Scientist: Which surface of the target does the binder cover? The target is ClpS, the Clp protease adapter from Picosynechococcus, and the binder is an antibody Fv.

Target: MSTGVIEKRSAATVRKPAPRYRVLLHNDDFNPMEHVVQTLIQTVAGLTQPQAVSIMMEAHTNGLALVITCVQEHAEFYCETLKSHGLSSTIEPDD

Starting design: VH: EVQLVESGGVLVKPGGSLKLSCAASGFTFSNYFMSWVRQTPEKRLEWVATINKDGSQKYYTDDVKGRFTVSRDNARNNLFLQMSHLRSEDTGIYYCSRLTKFGTLDFWGRGTTLTVSS VL: DIQMTQSPTSLSVSVGETVTITCRISENKIAFVAWYQQKEGKSPQLLVYANDKLADGVPSRFSGSGSGTQYSLKINSLQSEDFGNYYCQHTLSYPLTFGGGTKVEIK

A model of the two together, with the target as the first chain:
Amino acid sequence: MSTGVIEKRSAATVRKPAPRYRVLLHNDDFNPMEHVVQTLIQTVAGLTQPQAVSIMMEAHTNGLALVITCVQEHAEFYCETLKSHGLSSTIEPDD
Amino acid sequence: EVQLVESGGVLVKPGGSLKLSCAASGFTFSNYFMSWVRQTPEKRLEWVATINKDGSQKYYTDDVKGRFTVSRDNARNNLFLQMSHLRSEDTGIYYCSRLTKFGTLDFWGRGTTLTVSS
Amino acid sequence: DIQMTQSPTSLSVSVGETVTITCRISENKIAFVAWYQQKEGKSPQLLVYANDKLADGVPSRFSGSGSGTQYSLKINSLQSEDFGNYYCQHTLSYPLTFGGGTKVEIK
């Protein structure tokens, strides 16, 4: 019987963290800001209203805002969820 | 010239149903979220409902949830409000309005009057 | 839900006077506030959006200001065409609540 296989990691078996991706929100001219803010809060667990407003305003002012950095599968889910609500979103590697 | 023309407001008994319509012209209707706002006899303004561009997302004030349904027909530039289980408190002038990026109502229709009374 | 407390409920003023109407937001959330004017028998019209930006065609005697929980609409040198009802509205989160209104009438 193997012991400690599930709960143990030796230094030799520690792997580098999975690659991370940035989820980006792009500016648009027609989505009302309250819809953008509500969608961000609903999509990203734990995002507060001030944080969502800040992200929305950065996209409005600069054309682009970072929403969250996470593993690729989560970034793809967030991006598709934002797009399903009519927002403009992309992902890119977090070099 | 943006134009919004509401219709369908009448006298209805409590518990009744009614559908309001709004005809839009002078802008690309399918690019905009649209809202219904009502004005009570006491002249208070109350936001009622908002619908997104393709009708897939709808927002309501709490006291109309489950009773009112907002909808749109982008091919015909029409906005609708289906109302059921009407109460005397629903009495008012119902305005169709266009929602901007800033969450403001930059064009309002002329309104259509709903009276809910025995 | 965010509530908007608008004051005063009414004003009686003379042409040429400066008028200030205030709205207080019940919660300390980040907000944009809009202001609307409604003349007798007409639909509301947008005056100010995003706290301090004038809508197209609105005379420069109107101005909006405020931050946090306190917001104001100011009418410098009120004209006879300015009487009517004024409403604030909060945005940036649902519900899109209006203030109770301020009736501005000529003294």
């Amino acid at each position: 019987m193997s012991t400690g296989v599930i709960e143990k990691r030796s230094a030799a078996t520690v792997r580098k963290p999975a690659p991370r991706y940035r989820v980006l929100l792009h500016n648009d001219d027609f989505n009302p800001m309250e819809h953008v803010v509500q969608t961000l809060i609903q999509t990203v667990a734990g995002l507060t209203q001030p944080q969502a407003v800040s992200i929305m305003m950065e996209a409005h002012t600069n054309g682009l805002a970072l929403v969250i950095t996470c593993v690729q599968e989560h970034a793809e889910f967030y991006c598709e969820t934002l797009k399903s609500h009519g927002l403009s979103s992309t992902i890119e590697p977090d070099d | 010239e943006v134009q919004l023309v509401e219709s369908g407001g009448v006298l209805v008994k409590p518990g009744g149903s009614l559908k309001l319509s709004c005809a839009a012209s002078g802008f690309t209707f399918s690019n905009y979220f649209m809202s219904w706002v009502r004005q009570t006899p006491e002249k208070r303004l109350e936001w009622v409902a908002t619908i997104n561009k393709d009708g897939s997302q709808k927002y309501y004030t709490d006291d109309v949830k489950g009773r009112f349904t907002v909808s749109r027909d982008n091919a015909r530039n029409n906005l609708f409000l289906q109302m059921s289980h009407l109460r005397s408190e629903d009495t008012g002038i119902y305005y169709c309005s266009r929602l901007t990026k800033f969450g403001t109502l930059d064009f309002w229709g002329r309104g259509t009057t709903l009276t809910v009374s025995s | 839900d965010i509530q908007m407390t608008q004051s005063p409920t009414s004003l009686s003023v003379s042409v040429g006077e400066t008028v200030t109407i205030t709205c207080r937001i019940s919660e300390n959330k980040i907000a944009f506030v809009a202001w609307y004017q409604q003349k007798e028998g007409k639909s509301p019209q947008l005056l100010v959006y995003a706290n301090d930006k004038l809508a197209d065609g609105v005379p420069s005697r109107f101005s909006g200001s405020g931050s946090g929980t306190q917001y104001s609409l100011k009418i410098n040198s009120l004209q006879s065409e300015d009487f009517g009802n004024y409403y604030c509205q909060h945005t940036l989160s649902y519900p899109l609540t209006f203030g109770g209104g301020t009736k501005v009438e000529i003294k």

Colleague: It covers the loop from N27 to P32, the helix beginning at M33, and nearby helical residues including Q49, V53, M57, H60 and H85. Numbering runs sequentially along each chain. Binder residues are marked heavy or light, and the rest are the target's. All structures and binding changes here are computed, not measured.

Scientist: The first round changes heavy Q57->I and light I30->Y. The glutamine hydrogen-bonds to H85, while the isoleucine touches Q49, P50 and V53. Is the variant predicted to bind more tightly than the starting design?

Colleague: Yes, more tightly, so it becomes the reference. Heavy I57 lies against H35 and H85, and light Y30 keeps only V53. Nonpolar contact may suit those histidine rings, though either change could be responsible.

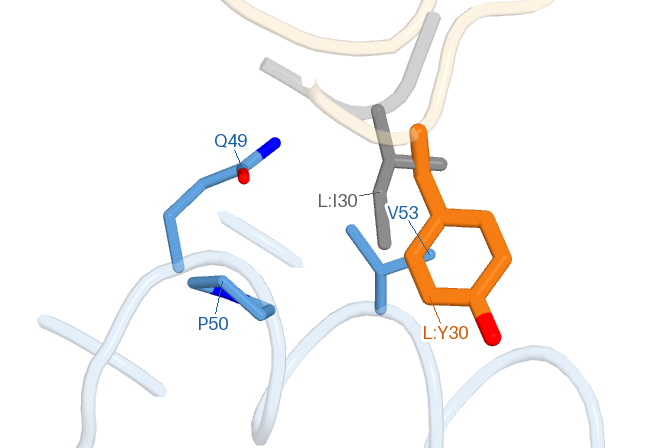
Light I30->Y beside Q49, P50 and V53, with the old side chain gray, the new one orange and target residues blue. These views use one predicted model apiece and draw its polar contacts as dashes; some don't hold up in repeat predictions, and the text doesn't count them.

Scientist: Next come heavy G103->R and light T91->I, where both old residues graze E34. Do they improve predicted binding?

Colleague: No, it is far worse, and no reliable pose emerges. Arginine might seem a natural partner for glutamate, but there may be no room for it.

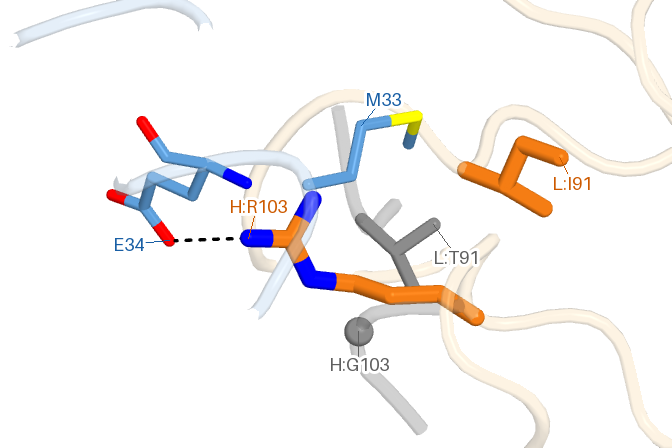
Heavy G103->R and light T91->I near M33 and E34.

Scientist: Light Y94 and light L96 both rest against E34. Is modelled binding better after light Y94->R and light L96->V, or not?

Colleague: It's worse. The arginine forms a salt bridge with E34, but the valine loses steady contact. The charge pair apparently cannot repay the lost ring and leucine packing.

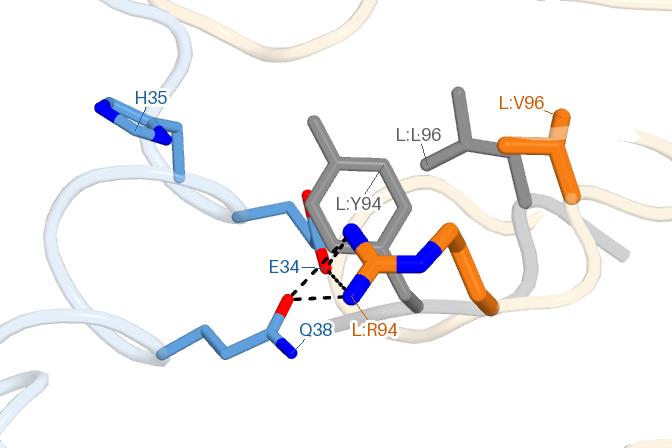
Light Y94->R and light L96->V near E34, H35 and Q38.

Scientist: Heavy Y59 hydrogen-bonds to H35, and light F32 covers M33 and M57. Do heavy Y59->W and light F32->L enhance predicted binding?

Colleague: No, they reduce it sharply. The hydrogen bond goes, the leucine reaches only M33, and heavy I57 leaves both histidines. Methionines pack well against aromatic rings, so both changes plausibly cost something.

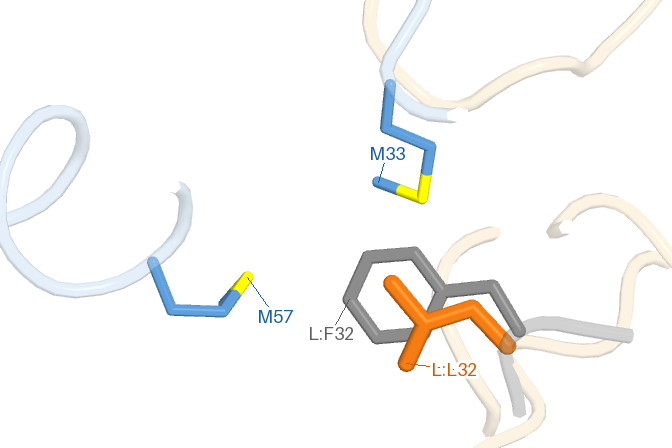
Light F32->L beside M33 and M57.

Scientist: Heavy T100 skims P32, and light L92 sits on M33. With heavy T100->N and light L92->F, is binding predicted to be tighter than in the reference?

Colleague: No, much less tight. The asparagine still skims P32. The phenylalanine adds M56 and M57, but heavy K101 loses its packing on M33 and light Y30 loses V53. The ring may disturb its neighbors.

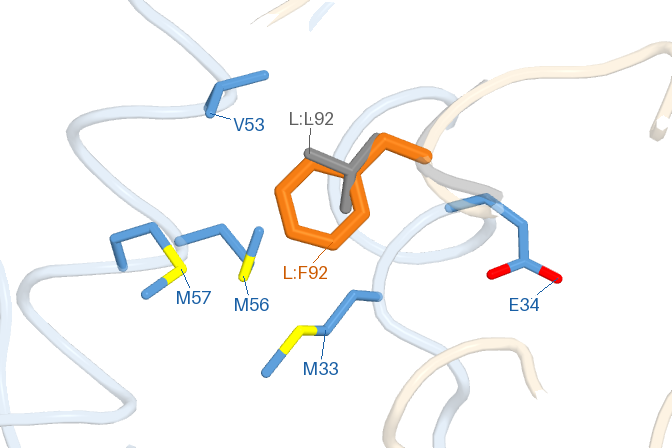
Light L92->F among M33, V53, M56 and M57.

Scientist: Quick question: do heavy L99->F and light Y30->S help modelled binding? The old residues touch P32 and V53, respectively.

Colleague: No, it falls steeply, with no dependable placement of the binder. Crowding at P32 or lost cover over V53 could be the cause.

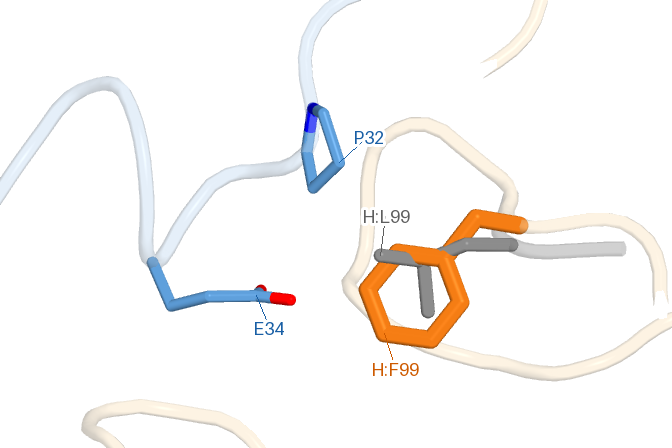
Heavy L99->F near P32 and E34.

Scientist: Heavy K101 hydrogen-bonds to N27, H60 and the backbones of D28 and M33, while light L96 touches E34. Is predicted binding better after heavy K101->Q and light L96->K?

Colleague: It's worse. Light K96 forms a salt bridge with E34. The glutamine keeps the H60 and M33 bonds and adds one to the D29 backbone, but loses N27 and D28. That acidic loop probably prefers lysine's reach and charge.

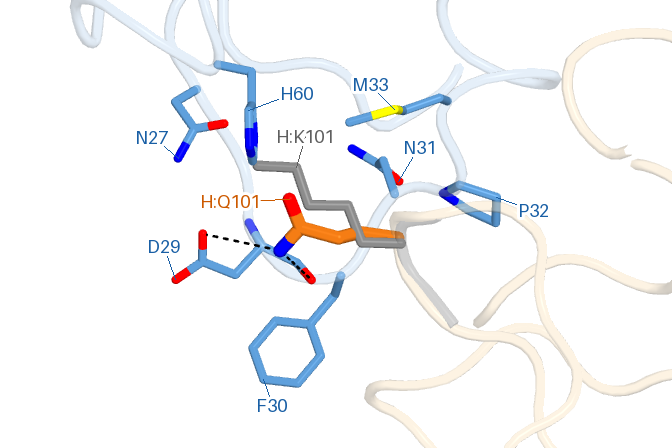
Heavy K101->Q near N27, D29, M33 and H60.

Scientist: Heavy N31 touches F30, and heavy F102 lies against M33 and H60. Do heavy N31->K and heavy F102->L enhance computed binding?

Colleague: No, they greatly reduce it. The new lysine finds no steady partner, the leucine misses H60, and heavy K101 loses its H60 bond too. A ring at heavy 102 may help organize this corner.

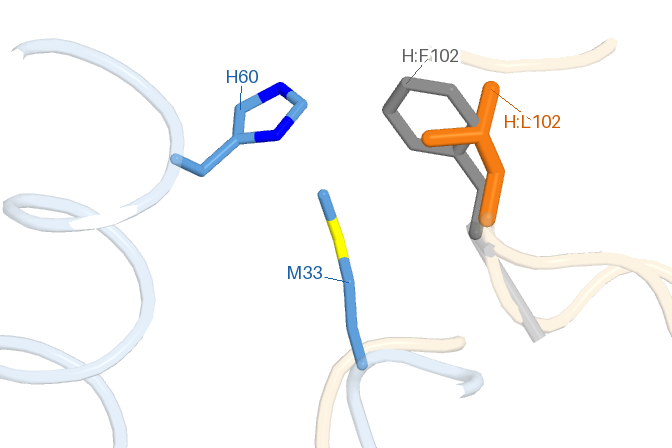
Heavy F102->L beside M33 and H60.

Scientist: This round pairs heavy Y32->L, where the tyrosine touches F30, with heavy F102->Y, again at M33 and H60. Should we expect tighter binding?

Colleague: No, it is predicted to be about as tight, so the reference stays. Heavy Y102 keeps both contacts, while heavy N31, L32 and K53 all lose F30. Either F30 matters little, or gains such as a salt bridge from heavy K101 to D29 compensate.

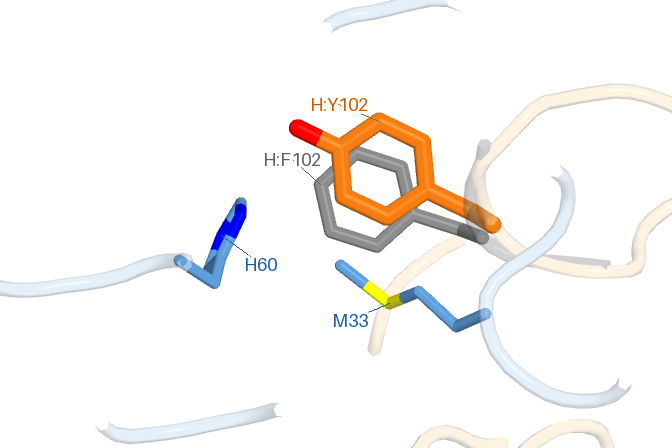
Heavy F102->Y beside M33 and H60.

Scientist: What about heavy F102->Y with light Y94->W? The old rings touch M33 and H60, and E34, respectively. Does predicted binding improve?

Colleague: Yes, it goes up, and this is the new reference. Heavy Y102 holds the same partners, while the tryptophan spans E34 and Q38. Its broader ring is a plausible cause, though it is not tested alone.

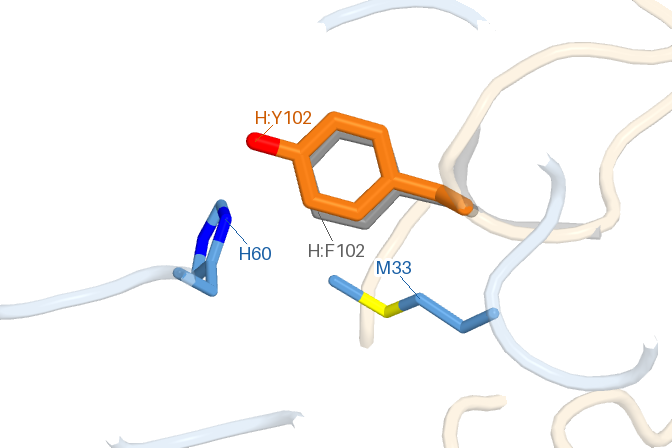
Heavy F102->Y with M33 and H60.

Scientist: Heavy K101 bonds to N27, D28, M33 and H60, whereas heavy T104 has no steady contact. Is modelled binding better after heavy K101->L and heavy T104->G, or not?

Colleague: It's far worse. Leucine keeps the backbone bond to M33 and touches D29, but its side chain cannot hydrogen-bond. That again suggests a need for lysine, although the glycine may also loosen the binder's loop.

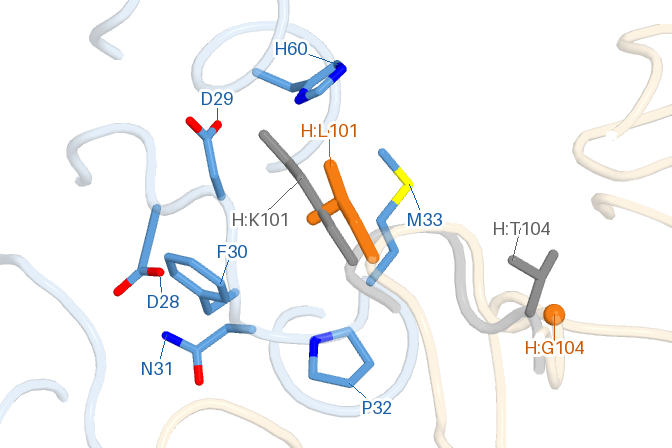
Heavy K101->L and heavy T104->G near D28, D29, M33 and H60.

Scientist: Heavy K53 rests on F30, and light L96 on E34. Do heavy K53->L and light L96->K enhance predicted binding?

Colleague: Yes, and both join the reference. Heavy L53 only brushes F30, while light K96 forms a salt bridge with E34. That bridge is the likelier gain, which suggests that heavy K101->Q was the liability in their earlier pairing.

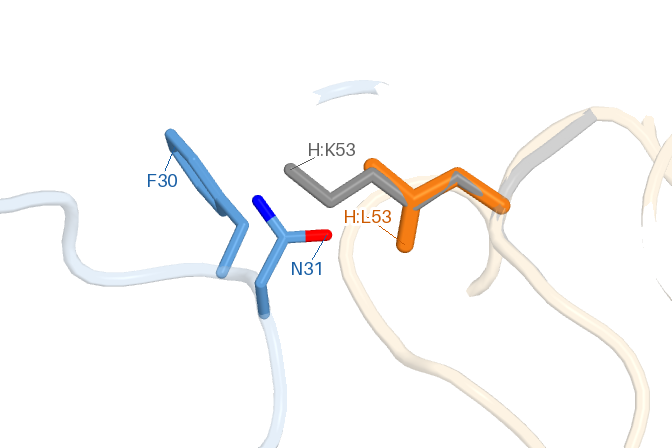
Heavy K53->L near the target's F30 and N31.

Scientist: Now take heavy L53->F and heavy G103->R, where the old residues brush F30 and E34, respectively. Is the variant predicted to bind more tightly?

Colleague: No, far less tightly, and its pose is uncertain. Both rounds with this arginine end that way, so it is the stronger suspect.

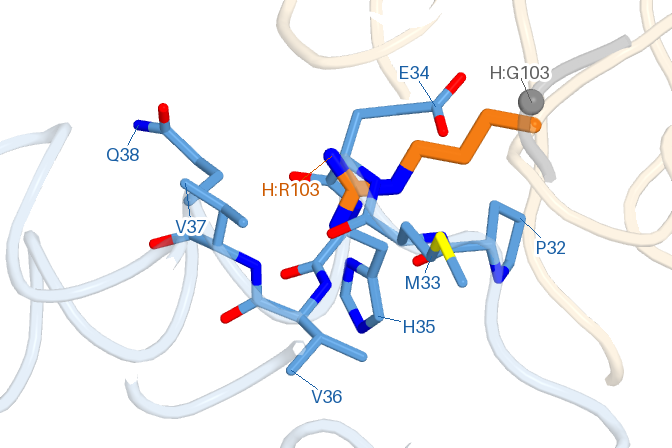
Heavy G103->R laid onto the reference pose, near P32, M33, E34 and H35.

Scientist: With heavy G103 grazing E34 and light L92 on M33, do heavy G103->S and light L92->I help computed binding?

Colleague: No, it drops. The serine hydrogen-bonds to E34 and the backbones of M33 and E34, and the isoleucine adds V53 and M56. However, the bonds from heavy K101 to H60 and from light W94 to the E34 backbone disappear. The new contacts may come at the expense of better ones.

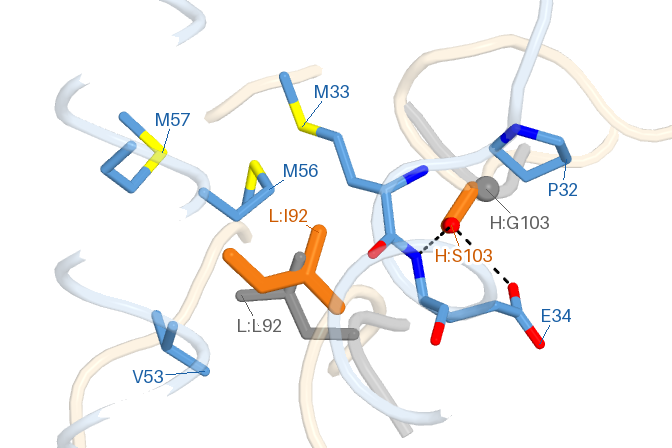
Light L92->I and heavy G103->S near M33, E34, V53 and M56.

Scientist: Light L92 touches M33, while light W94 covers E34 and Q38 and bonds to the E34 backbone. Is predicted binding better after light L92->F and light W94->Y?

Colleague: It's worse. The phenylalanine makes only glancing contacts. The tyrosine keeps the packing but loses the backbone bond, and heavy K101 loses its H60 bond. Either change could be loosening the fit.

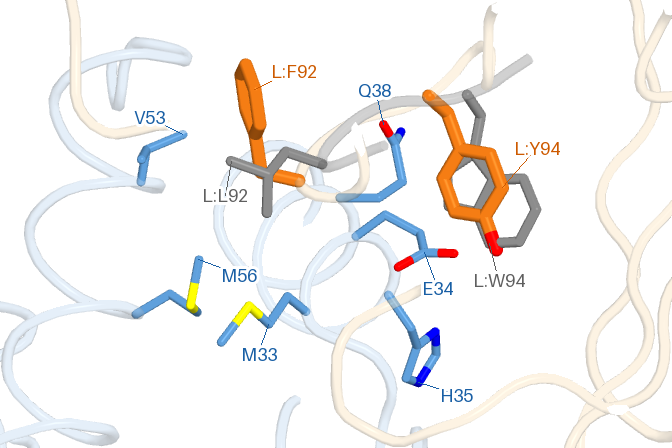
Light L92->F and light W94->Y near M33, E34, Q38 and V53.

Scientist: Heavy F33 lies against the target's N31, P32 and H35, and light L92 against M33. Do heavy F33->H and light L92->S enhance modelled binding?

Colleague: No, they reduce it severely, leaving no trustworthy pose. Both make a nonpolar contact more polar, which probably suits P32 and M33 poorly.

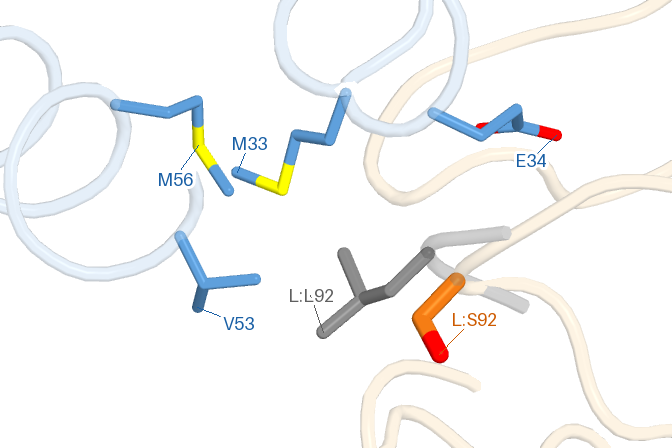
Light L92->S laid onto the reference pose, near M33, E34, V53 and M56.

Scientist: Heavy G103 grazes E34, and light S93 grazes E34 and Q49. Do heavy G103->R and light S93->L give tighter predicted binding?

Colleague: No, far weaker, again without a settled pose. The arginine fares alike with every partner change, suggesting a clash at the start of the target helix.

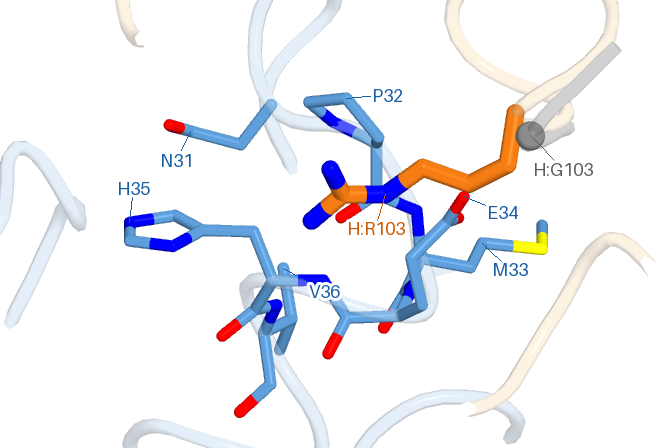
Heavy G103->R laid onto the reference pose, near P32, M33, E34 and V36.

Scientist: At those same lightly touching positions, do heavy G103->H and light S93->Q improve predicted binding?

Colleague: No, it is far worse, and the binder cannot be placed reliably. Histidine may also be too bulky, though the glutamine could contribute.

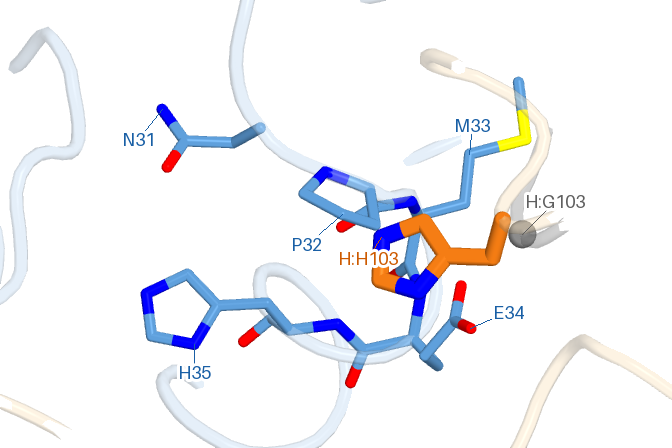
Heavy G103->H laid onto the reference pose, near P32, M33, E34 and H35.

Scientist: Which design comes out best overall?

Colleague: The one carrying heavy K53->L, Q57->I and F102->Y with light I30->Y, Y94->W and L96->K. It is predicted to bind far better than the start, with a confidently modelled interface.

Final design: VH: EVQLVESGGVLVKPGGSLKLSCAASGFTFSNYFMSWVRQTPEKRLEWVATINLDGSIKYYTDDVKGRFTVSRDNARNNLFLQMSHLRSEDTGIYYCSRLTKYGTLDFWGRGTTLTVSS VL: DIQMTQSPTSLSVSVGETVTITCRISENKYAFVAWYQQKEGKSPQLLVYANDKLADGVPSRFSGSGSGTQYSLKINSLQSEDFGNYYCQHTLSWPKTFGGGTKVEIK

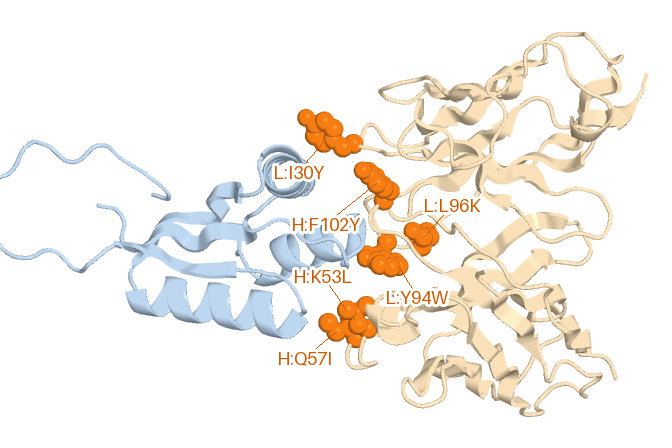
The whole final complex, with the target pale blue, the binder pale orange and side chains that differ from the start as orange spheres.

Scientist: So what does this target want from a binder?

Colleague: The predictions favor a close fit around P32 to H35, though paired changes leave individual credit uncertain. For M33 and its neighbors M57 and H60, they favor rings at light 32 and heavy 102, with leucine at light 92. Heavy F33 and L99 cover P32, heavy I57 and Y59 meet H35, and light Y30 covers V53. Lysine is preferred at heavy 101, reaching N27, D28 and H60, and at light 96, pairing with E34 beside light W94.

They disfavor any side chain tried at heavy 103, especially a bulky one, as well as removing those rings, replacing heavy K101 or reshaping light L92. An added contact or salt bridge does not seem worth disturbing the ones that already fit.